Side-chain replacements in a nanobody against a helix-turn-helix regulator

How can a binder satisfy a surface that mixes oily side chains, charged groups and exposed backbone? Covering nonpolar atoms is generally favorable, but polar groups stripped of water need new partners. Here a 126-residue nanobody faces that problem on a helix-turn-helix transcriptional regulator from Actinomycetes.

Target sequence: MSSEAAPTRPRVCGIADALVLVGDRWALLALRELGFGVGRFNDIQVNTGAPRASLSARLRSLEEGGLVERRRYSEHPPRDEYLLTEAGRELLPVLADLRAWGEKYASPIVRGTSP

Starting binder: QVQLVETGGGLVQPGGSLRLSCTASGFDMLYYMMNWVRQAPGKGLEWLSGIFVVFGETYYADSVKGRFTISRDNAKNTLYLQMNSLQPDDTAVYFCAKAKDGGGYSARPGLDDDYWGQGTQVTVSS

The two are predicted to dock like this:
Amino acid sequence: MSSEAAPTRPRVCGIADALVLVGDRWALLALRELGFGVGRFNDIQVNTGAPRASLSARLRSLEEGGLVERRRYSEHPPRDEYLLTEAGRELLPVLADLRAWGEKYASPIVRGTSP
Amino acid sequence: QVQLVETGGGLVQPGGSLRLSCTASGFDMLYYMMNWVRQAPGKGLEWLSGIFVVFGETYYADSVKGRFTISRDNAKNTLYLQMNSLQPDDTAVYFCAKAKDGGGYSARPGLDDDYWGQGTQVTVSS
Repeated sequence: MSSEAAPTRPRVCGIADALVLVGDRWALLALRELGFGVGRFNDIQVNTGAPRASLSARLRSLEEGGLVERRRYSEHPPRDEYLLTEAGRELLPVLADLRAWGEKYASPIVRGTSP
Repeated sequence: QVQLVETGGGLVQPGGSLRLSCTASGFDMLYYMMNWVRQAPGKGLEWLSGIFVVFGETYYADSVKGRFTISRDNAKNTLYLQMNSLQPDDTAVYFCAKAKDGGGYSARPGLDDDYWGQGTQVTVSS
């Protein structure tokens, strides 16, 4: 089978697949908060600065993607918190590397100072 | 079968130093918050320090801030507590603990941990 006849399609790869699930600023920042154990919607919203509707949509997408789940922590009134699944937790080292890279290369550009 | 084994306790003079170790088996502490907690004679549990291992983020109770340092060696799956300037009030059994899956960093750090070591005795006396 000839590779010069390959369709003009994006490269198939695990990075591209991962970005379908987590390739959003608010998705990654929500996952950061869950990694620190912050699981209540309002606390995640404050710590990320995400618009409420955007955060809600991203948490739903992460839940549908199997990275996040909900757990009831109060019955009266009914209240849920978000937590990482095993798959979501295994993403945390990627966030740690992104943070290290960001502190070295991005923060000087974004904030105009060395870390 | 999760196990946490603390070592390094002993008798030390006031002002002295000790380093505690906690070796984990049955899980990779990289993915969890790990805590040091102590129980002085006749007292309840006191959370001392915690680390979100993957992020390297450390936290300390006011009572030990500046004197105690939490650290880890990921290759050995081992948590450390360096204790300096020890005083008689630091006499306690010291426990290493693993935070629950999905548990928050919430209002009661170290009290929601789901696995604990058997503890190591630290005695500060002249």

All structures and outcomes here are computed predictions, unverified by measurement. Numbering is sequential along each chain and follows no antibody scheme. Each step alters the running best, initially the starting binder, and only improvements carry forward.

Step 1. Should I expect p.Phe55Gln to boost binding?

Result: No, expect a steep decline. In the binder's CDR2 loop, Phe55 rests against target Gly35, Phe36, Leu92, Leu95 and Ala96. The variant cannot be placed reliably, probably because a polar amide suits this oily patch poorly.

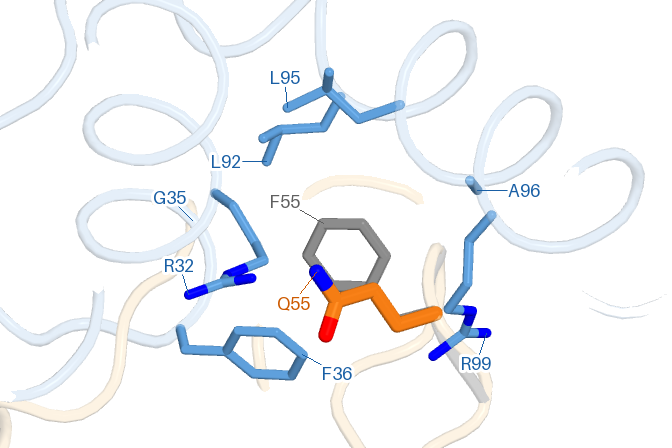
The p.Phe55Gln variant is overlaid on the earlier pose, old side chain gray and new orange, with target residues including Phe36, Leu92 and Leu95 in blue. These views use one predicted model apiece and draw its polar contacts as dashes; the text counts only contacts that most of the models share.

Step 2. Is the p.Asp101Leu variant predicted to bind more tightly than the running best?

Result: No, less tightly. Binder Asp101, in CDR3, only grazes target Arg71 and Arg89, and leucine leaves the binding geometry uncertain. A negative charge near two arginines may help even without close contact.

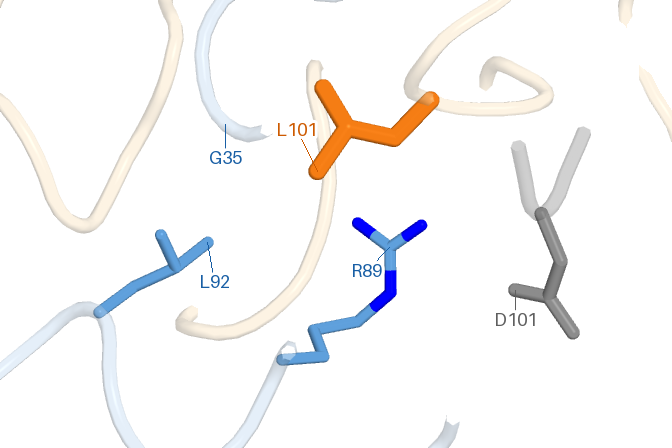
The p.Asp101Leu variant is overlaid on the earlier pose, beside target Gly35, Arg89 and Leu92.

Step 3. Is p.Tyr32Gln predicted to strengthen or weaken binding?

Result: Predicted to weaken it. Binder Tyr32, in CDR1, lies against target Arg89, whereas the variant has no dependable pose. An aromatic ring plausibly offers arginine a broader surface than glutamine can.

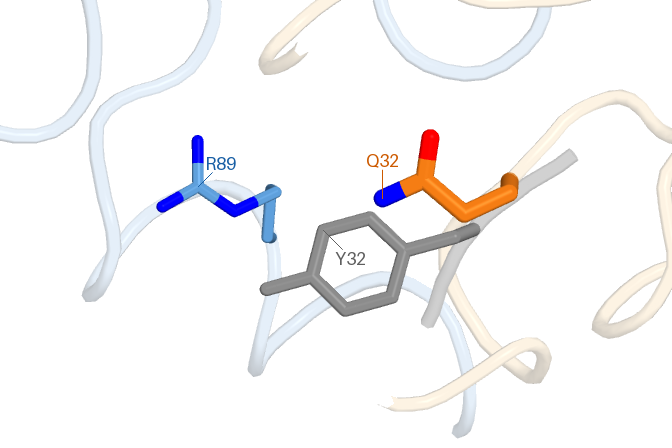
Replacement p.Tyr32Gln is shown with target Arg89.

Step 4. What happens to predicted affinity when p.Tyr32Lys is introduced?

Result: It falls sharply. The ring that meets target Arg89 is again removed, and no convincing arrangement emerges. Repulsion between lysine and arginine may explain why this fares worse than glutamine.

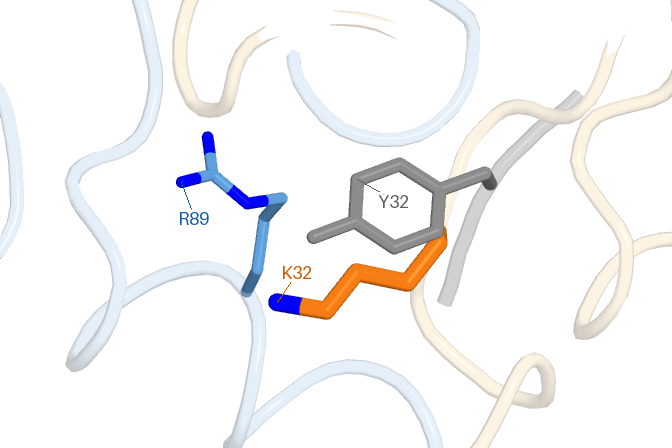
Replacement p.Tyr32Lys is shown with target Arg89.

Step 5. Should I expect p.Phe55Trp to boost binding?

Result: Yes, a boost is likely. Binder Trp55 keeps phenylalanine's contacts, adds a hydrogen bond to the backbone of target Gly35, and meets target Arg99 through packing and a hydrogen bond from its own backbone. The indole seems to suit an oily patch with a polar edge, offering both a broad face and an NH donor. This variant becomes the running best.

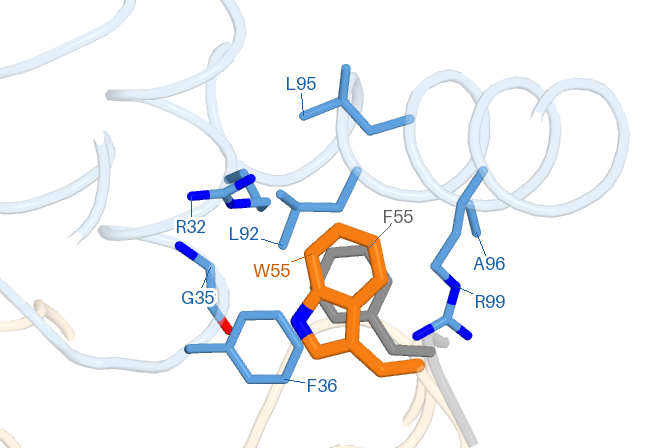
Replacement p.Phe55Trp appears among target residues including Gly35, Phe36, Leu92 and Arg99.

Step 6. Is the p.Val54Leu variant expected to bind more tightly than the running best?

Result: No, far less tightly. Binder Val54, in CDR2, nestles against target Leu92 and Pro93, but the leucine variant cannot be positioned with confidence. Both residues are nonpolar, so the likely problem is shape, with too little room for the longer chain.

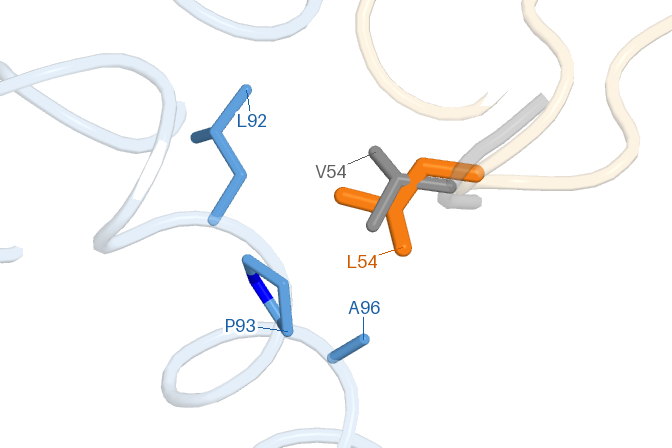
Replacement p.Val54Leu is shown with target Leu92, Pro93 and Ala96.

Step 7. Is p.Trp55Asp predicted to strengthen or weaken binding?

Result: Predicted to weaken it greatly. The binder gives up the ring that covers target Phe36, Leu92 and Leu95 and bonds to Gly35, and no reliable pose remains. Burying a small, charged side chain there would probably be costly.

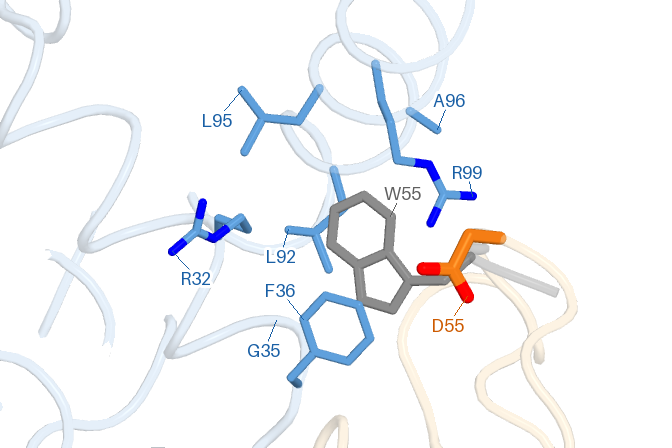
The p.Trp55Asp variant is overlaid on the earlier pose, near target Gly35, Phe36, Leu92 and Leu95.

Step 8. What happens to computed affinity when p.Phe52Gln is introduced?

Result: It drops steeply. Binder Phe52, in CDR2, presses against target Phe36, while the variant's placement is uncertain. The pairing of aromatic rings appears to matter, and a flexible amide cannot reproduce it.

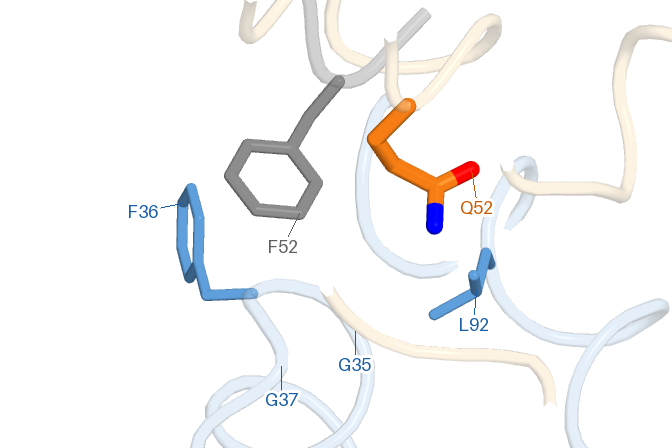
Replacement p.Phe52Gln is shown with target Gly35, Phe36, Gly37 and Leu92.

Step 9. Should I expect p.Tyr32Gly to boost binding?

Result: No, expect a decline. Unlike tyrosine against target Arg89, glycine makes no lasting contact. Binder Tyr31 also loses its backbone hydrogen bond to Arg89, and binder Trp55 its packing against target Arg99, suggesting that the ring helps seat the wider interface.

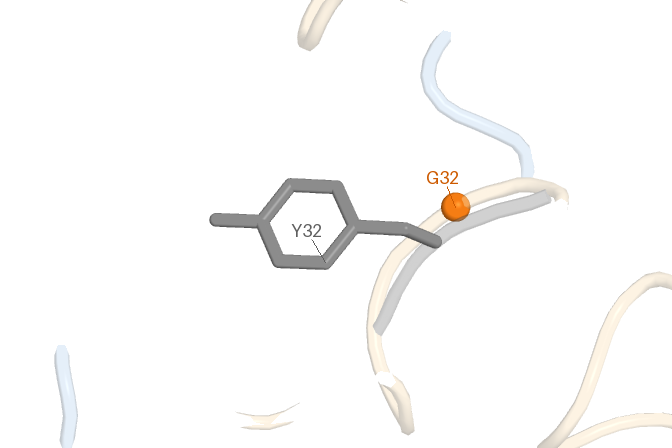
Replacement p.Tyr32Gly is shown with the old binder overlaid on the new pose.

Step 10. Is the variant with p.Met29Ile and p.Glu57Asp predicted to bind more tightly than the running best?

Result: Yes, more tightly. Binder position 29, in CDR1, has no persistent target contact before or after. In CDR2, the shorter Asp57 keeps the salt bridge to target Arg99 but stops packing against target Phe36.

Target Arg89 gains a hydrogen bond with binder Tyr32 and a salt bridge with binder Asp101, while losing its bond to the binder's Tyr31 backbone. Binder Trp55 loses its packing and hydrogen bond with target Arg99. Better pairing around Arg89 may outweigh the losses, but neither replacement can be credited alone. Both carry forward.

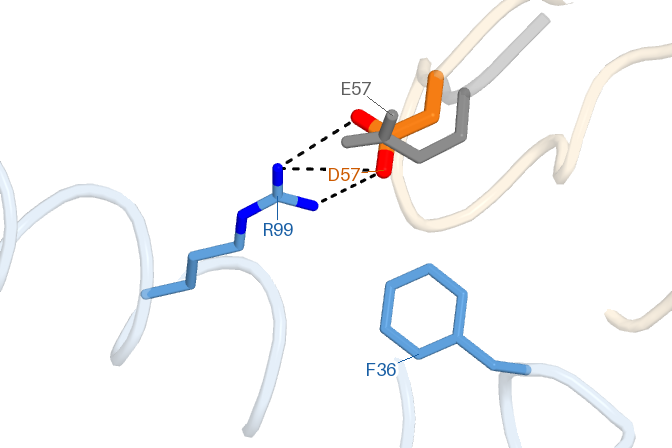
Replacement p.Glu57Asp is shown with target Phe36 and Arg99.

Step 11. Is p.Gly103Asn predicted to strengthen or weaken binding?

Result: Neither; predicted binding stays about the same. Binder Gly103, in CDR3, skims target Gly37, Val38, Gly39, Glu81 and Tyr82, and asparagine only brushes Gly37. The amide apparently finds no partner, and glycine stays.

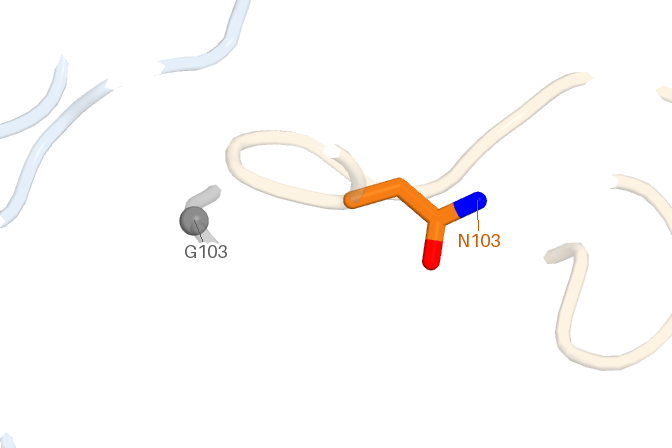
Replacement p.Gly103Asn is shown with the old binder overlaid on the new pose.

Step 12. What happens to modelled affinity when p.Gly102Asn is introduced?

Result: It rises. Binder Gly102, in CDR3, scarcely reaches target Gly37, Glu81 and Leu83. Asparagine fits against Glu81 and Leu83 and forms hydrogen bonds to Glu81 and the backbone of target Tyr82. Binder Tyr105 also gains packing against target Arg40 and hydrogen bonds to that residue's backbone and to target Asp43. The amide may anchor the loop to the target's strand, helping to position the tyrosine. Asn102 joins the running best.

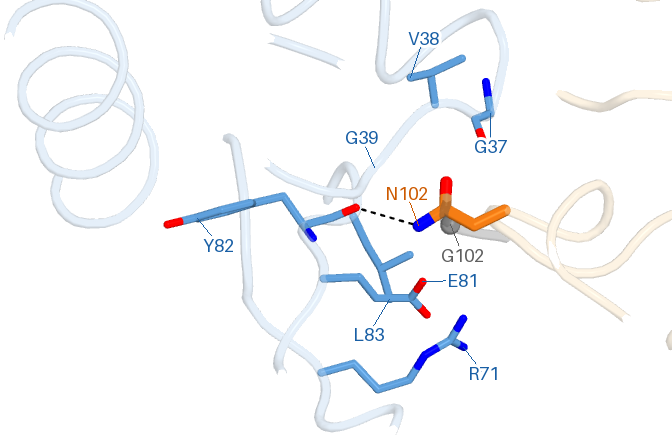
Replacement p.Gly102Asn appears among target residues including Glu81, Tyr82 and Leu83.

Step 13. Should I expect p.Phe52Tyr with p.Asp57Glu to boost binding?

Result: No, expect a large decline. Binder Tyr52 still touches target Phe36 and adds a hydrogen bond to its backbone. Binder Glu57 regains contact with Phe36 and keeps the salt bridge to target Arg99, to which the binder's Trp55 backbone bonds again.

In CDR3, however, Asn102 loses its packing against target Glu81 and its bond to target Tyr82, and Tyr105 its packing against target Asp43. Gains in one loop may come at another's expense, though the two replacements' effects cannot be separated.

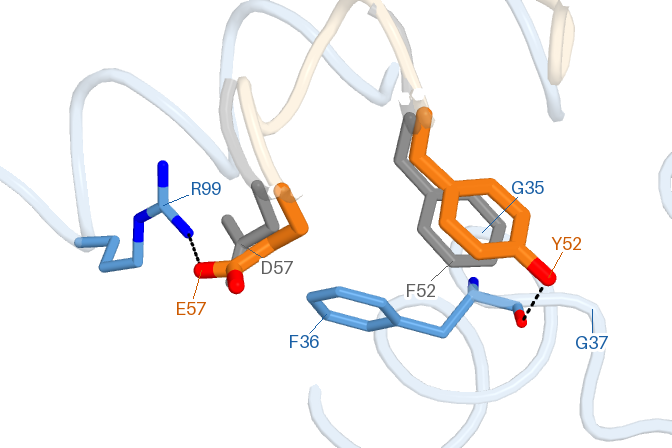
Replacements p.Phe52Tyr and p.Asp57Glu are shown with target Gly35, Phe36, Gly37 and Arg99.

Step 14. Is the p.Trp55Phe variant predicted to bind more tightly than the running best?

Result: No, less tightly. Phenylalanine retains most of the packing but loses target Leu92 and the hydrogen bond to target Gly35. Binder Asp57 picks up contact with target Phe36, apparently too little to compensate. This agrees with step 5.

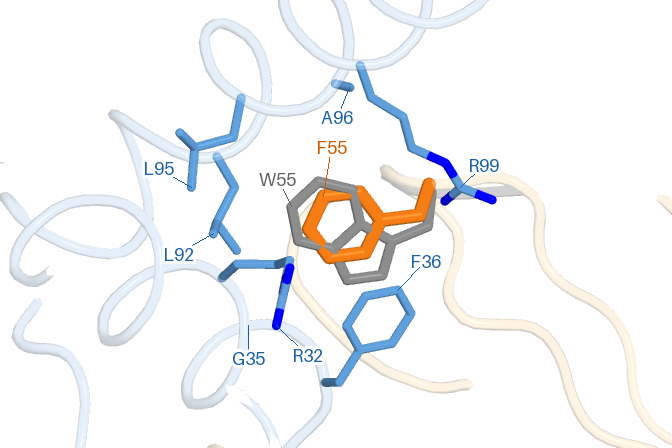
Replacement p.Trp55Phe appears among target residues including Gly35, Phe36 and Leu92.

Step 15. Is p.Trp55Leu with p.Tyr105Thr predicted to strengthen or weaken binding?

Result: Predicted to weaken it severely. The binder loses one ring from the patch around target Phe36 and another from target Arg40 and Asp43, leaving no trustworthy pose. The smaller side chains probably cannot span these surfaces, but each one's share of the decline is unknown.

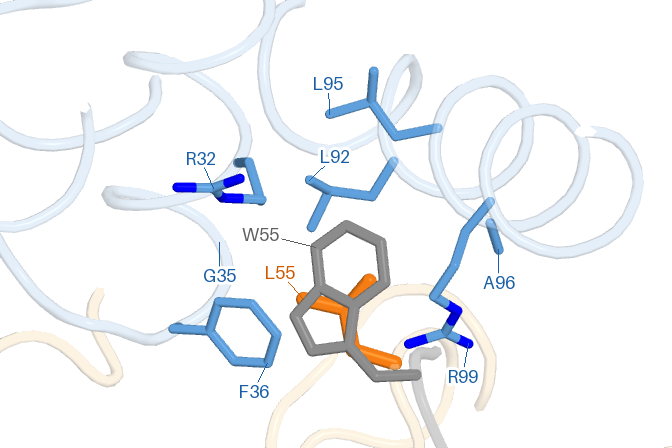
Replacement p.Trp55Leu appears among target residues including Phe36, Leu92 and Leu95.

Step 16. What happens to predicted affinity when p.Tyr105Asp is introduced?

Result: It falls. Binder Tyr105 packs and hydrogen-bonds with target Arg40 and Asp43, whereas aspartate holds no stable contact. The backbone of binder Asp101 also loses a hydrogen bond to target Arg71. Aspartate is probably too short, and Asp43 may repel it.

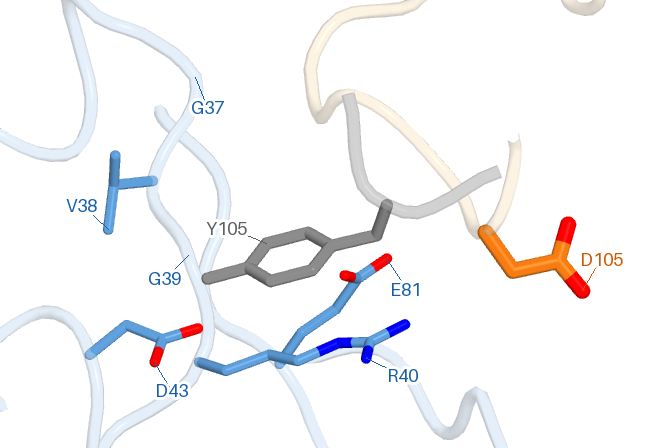
Replacement p.Tyr105Asp appears among target residues including Arg40 and Asp43.

The best design overall comes from step 12. It carries p.Met29Ile, p.Phe55Trp, p.Glu57Asp and p.Gly102Asn, ranks far above the start in predicted binding, and has a confidently modelled interface.

Final binder: QVQLVETGGGLVQPGGSLRLSCTASGFDILYYMMNWVRQAPGKGLEWLSGIFVVWGDTYYADSVKGRFTISRDNAKNTLYLQMNSLQPDDTAVYFCAKAKDNGGYSARPGLDDDYWGQGTQVTVSS

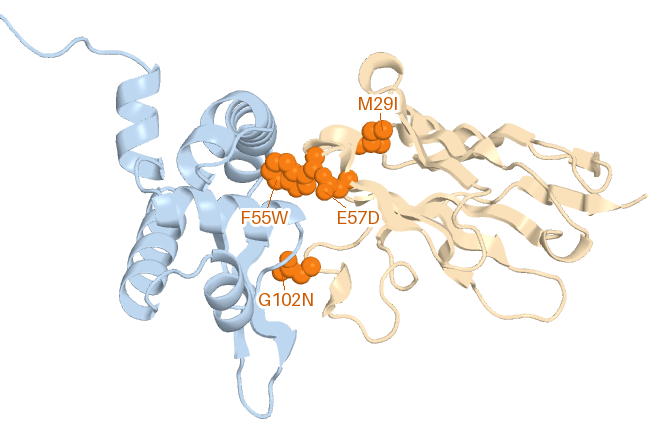
The whole final complex shows the target in pale blue and the binder in pale orange, with side chains that differ from the start as orange spheres.

Against this target, the predictions favor a closely fitted nonpolar core in the binder's CDR2: phenylalanine at 52, compact valine at 54, and tryptophan at 55 to cover the oily patch and bond to the backbone beside it. Around that core they favor tyrosine at 32 and aspartate at 101 facing target Arg89, with an acid at 57 pairing with target Arg99. In CDR3, they favor asparagine at 102 against the target's strand and tyrosine at 105 reaching target Arg40 and Asp43.

They disfavor glutamine at 52 or 55, leucine at 54 or 101, aspartate at 55 or 105, and removing the ring at 32, especially for a positive charge. They also caution against combining tyrosine at 52 with glutamate at 57, where extra local contacts come with losses elsewhere.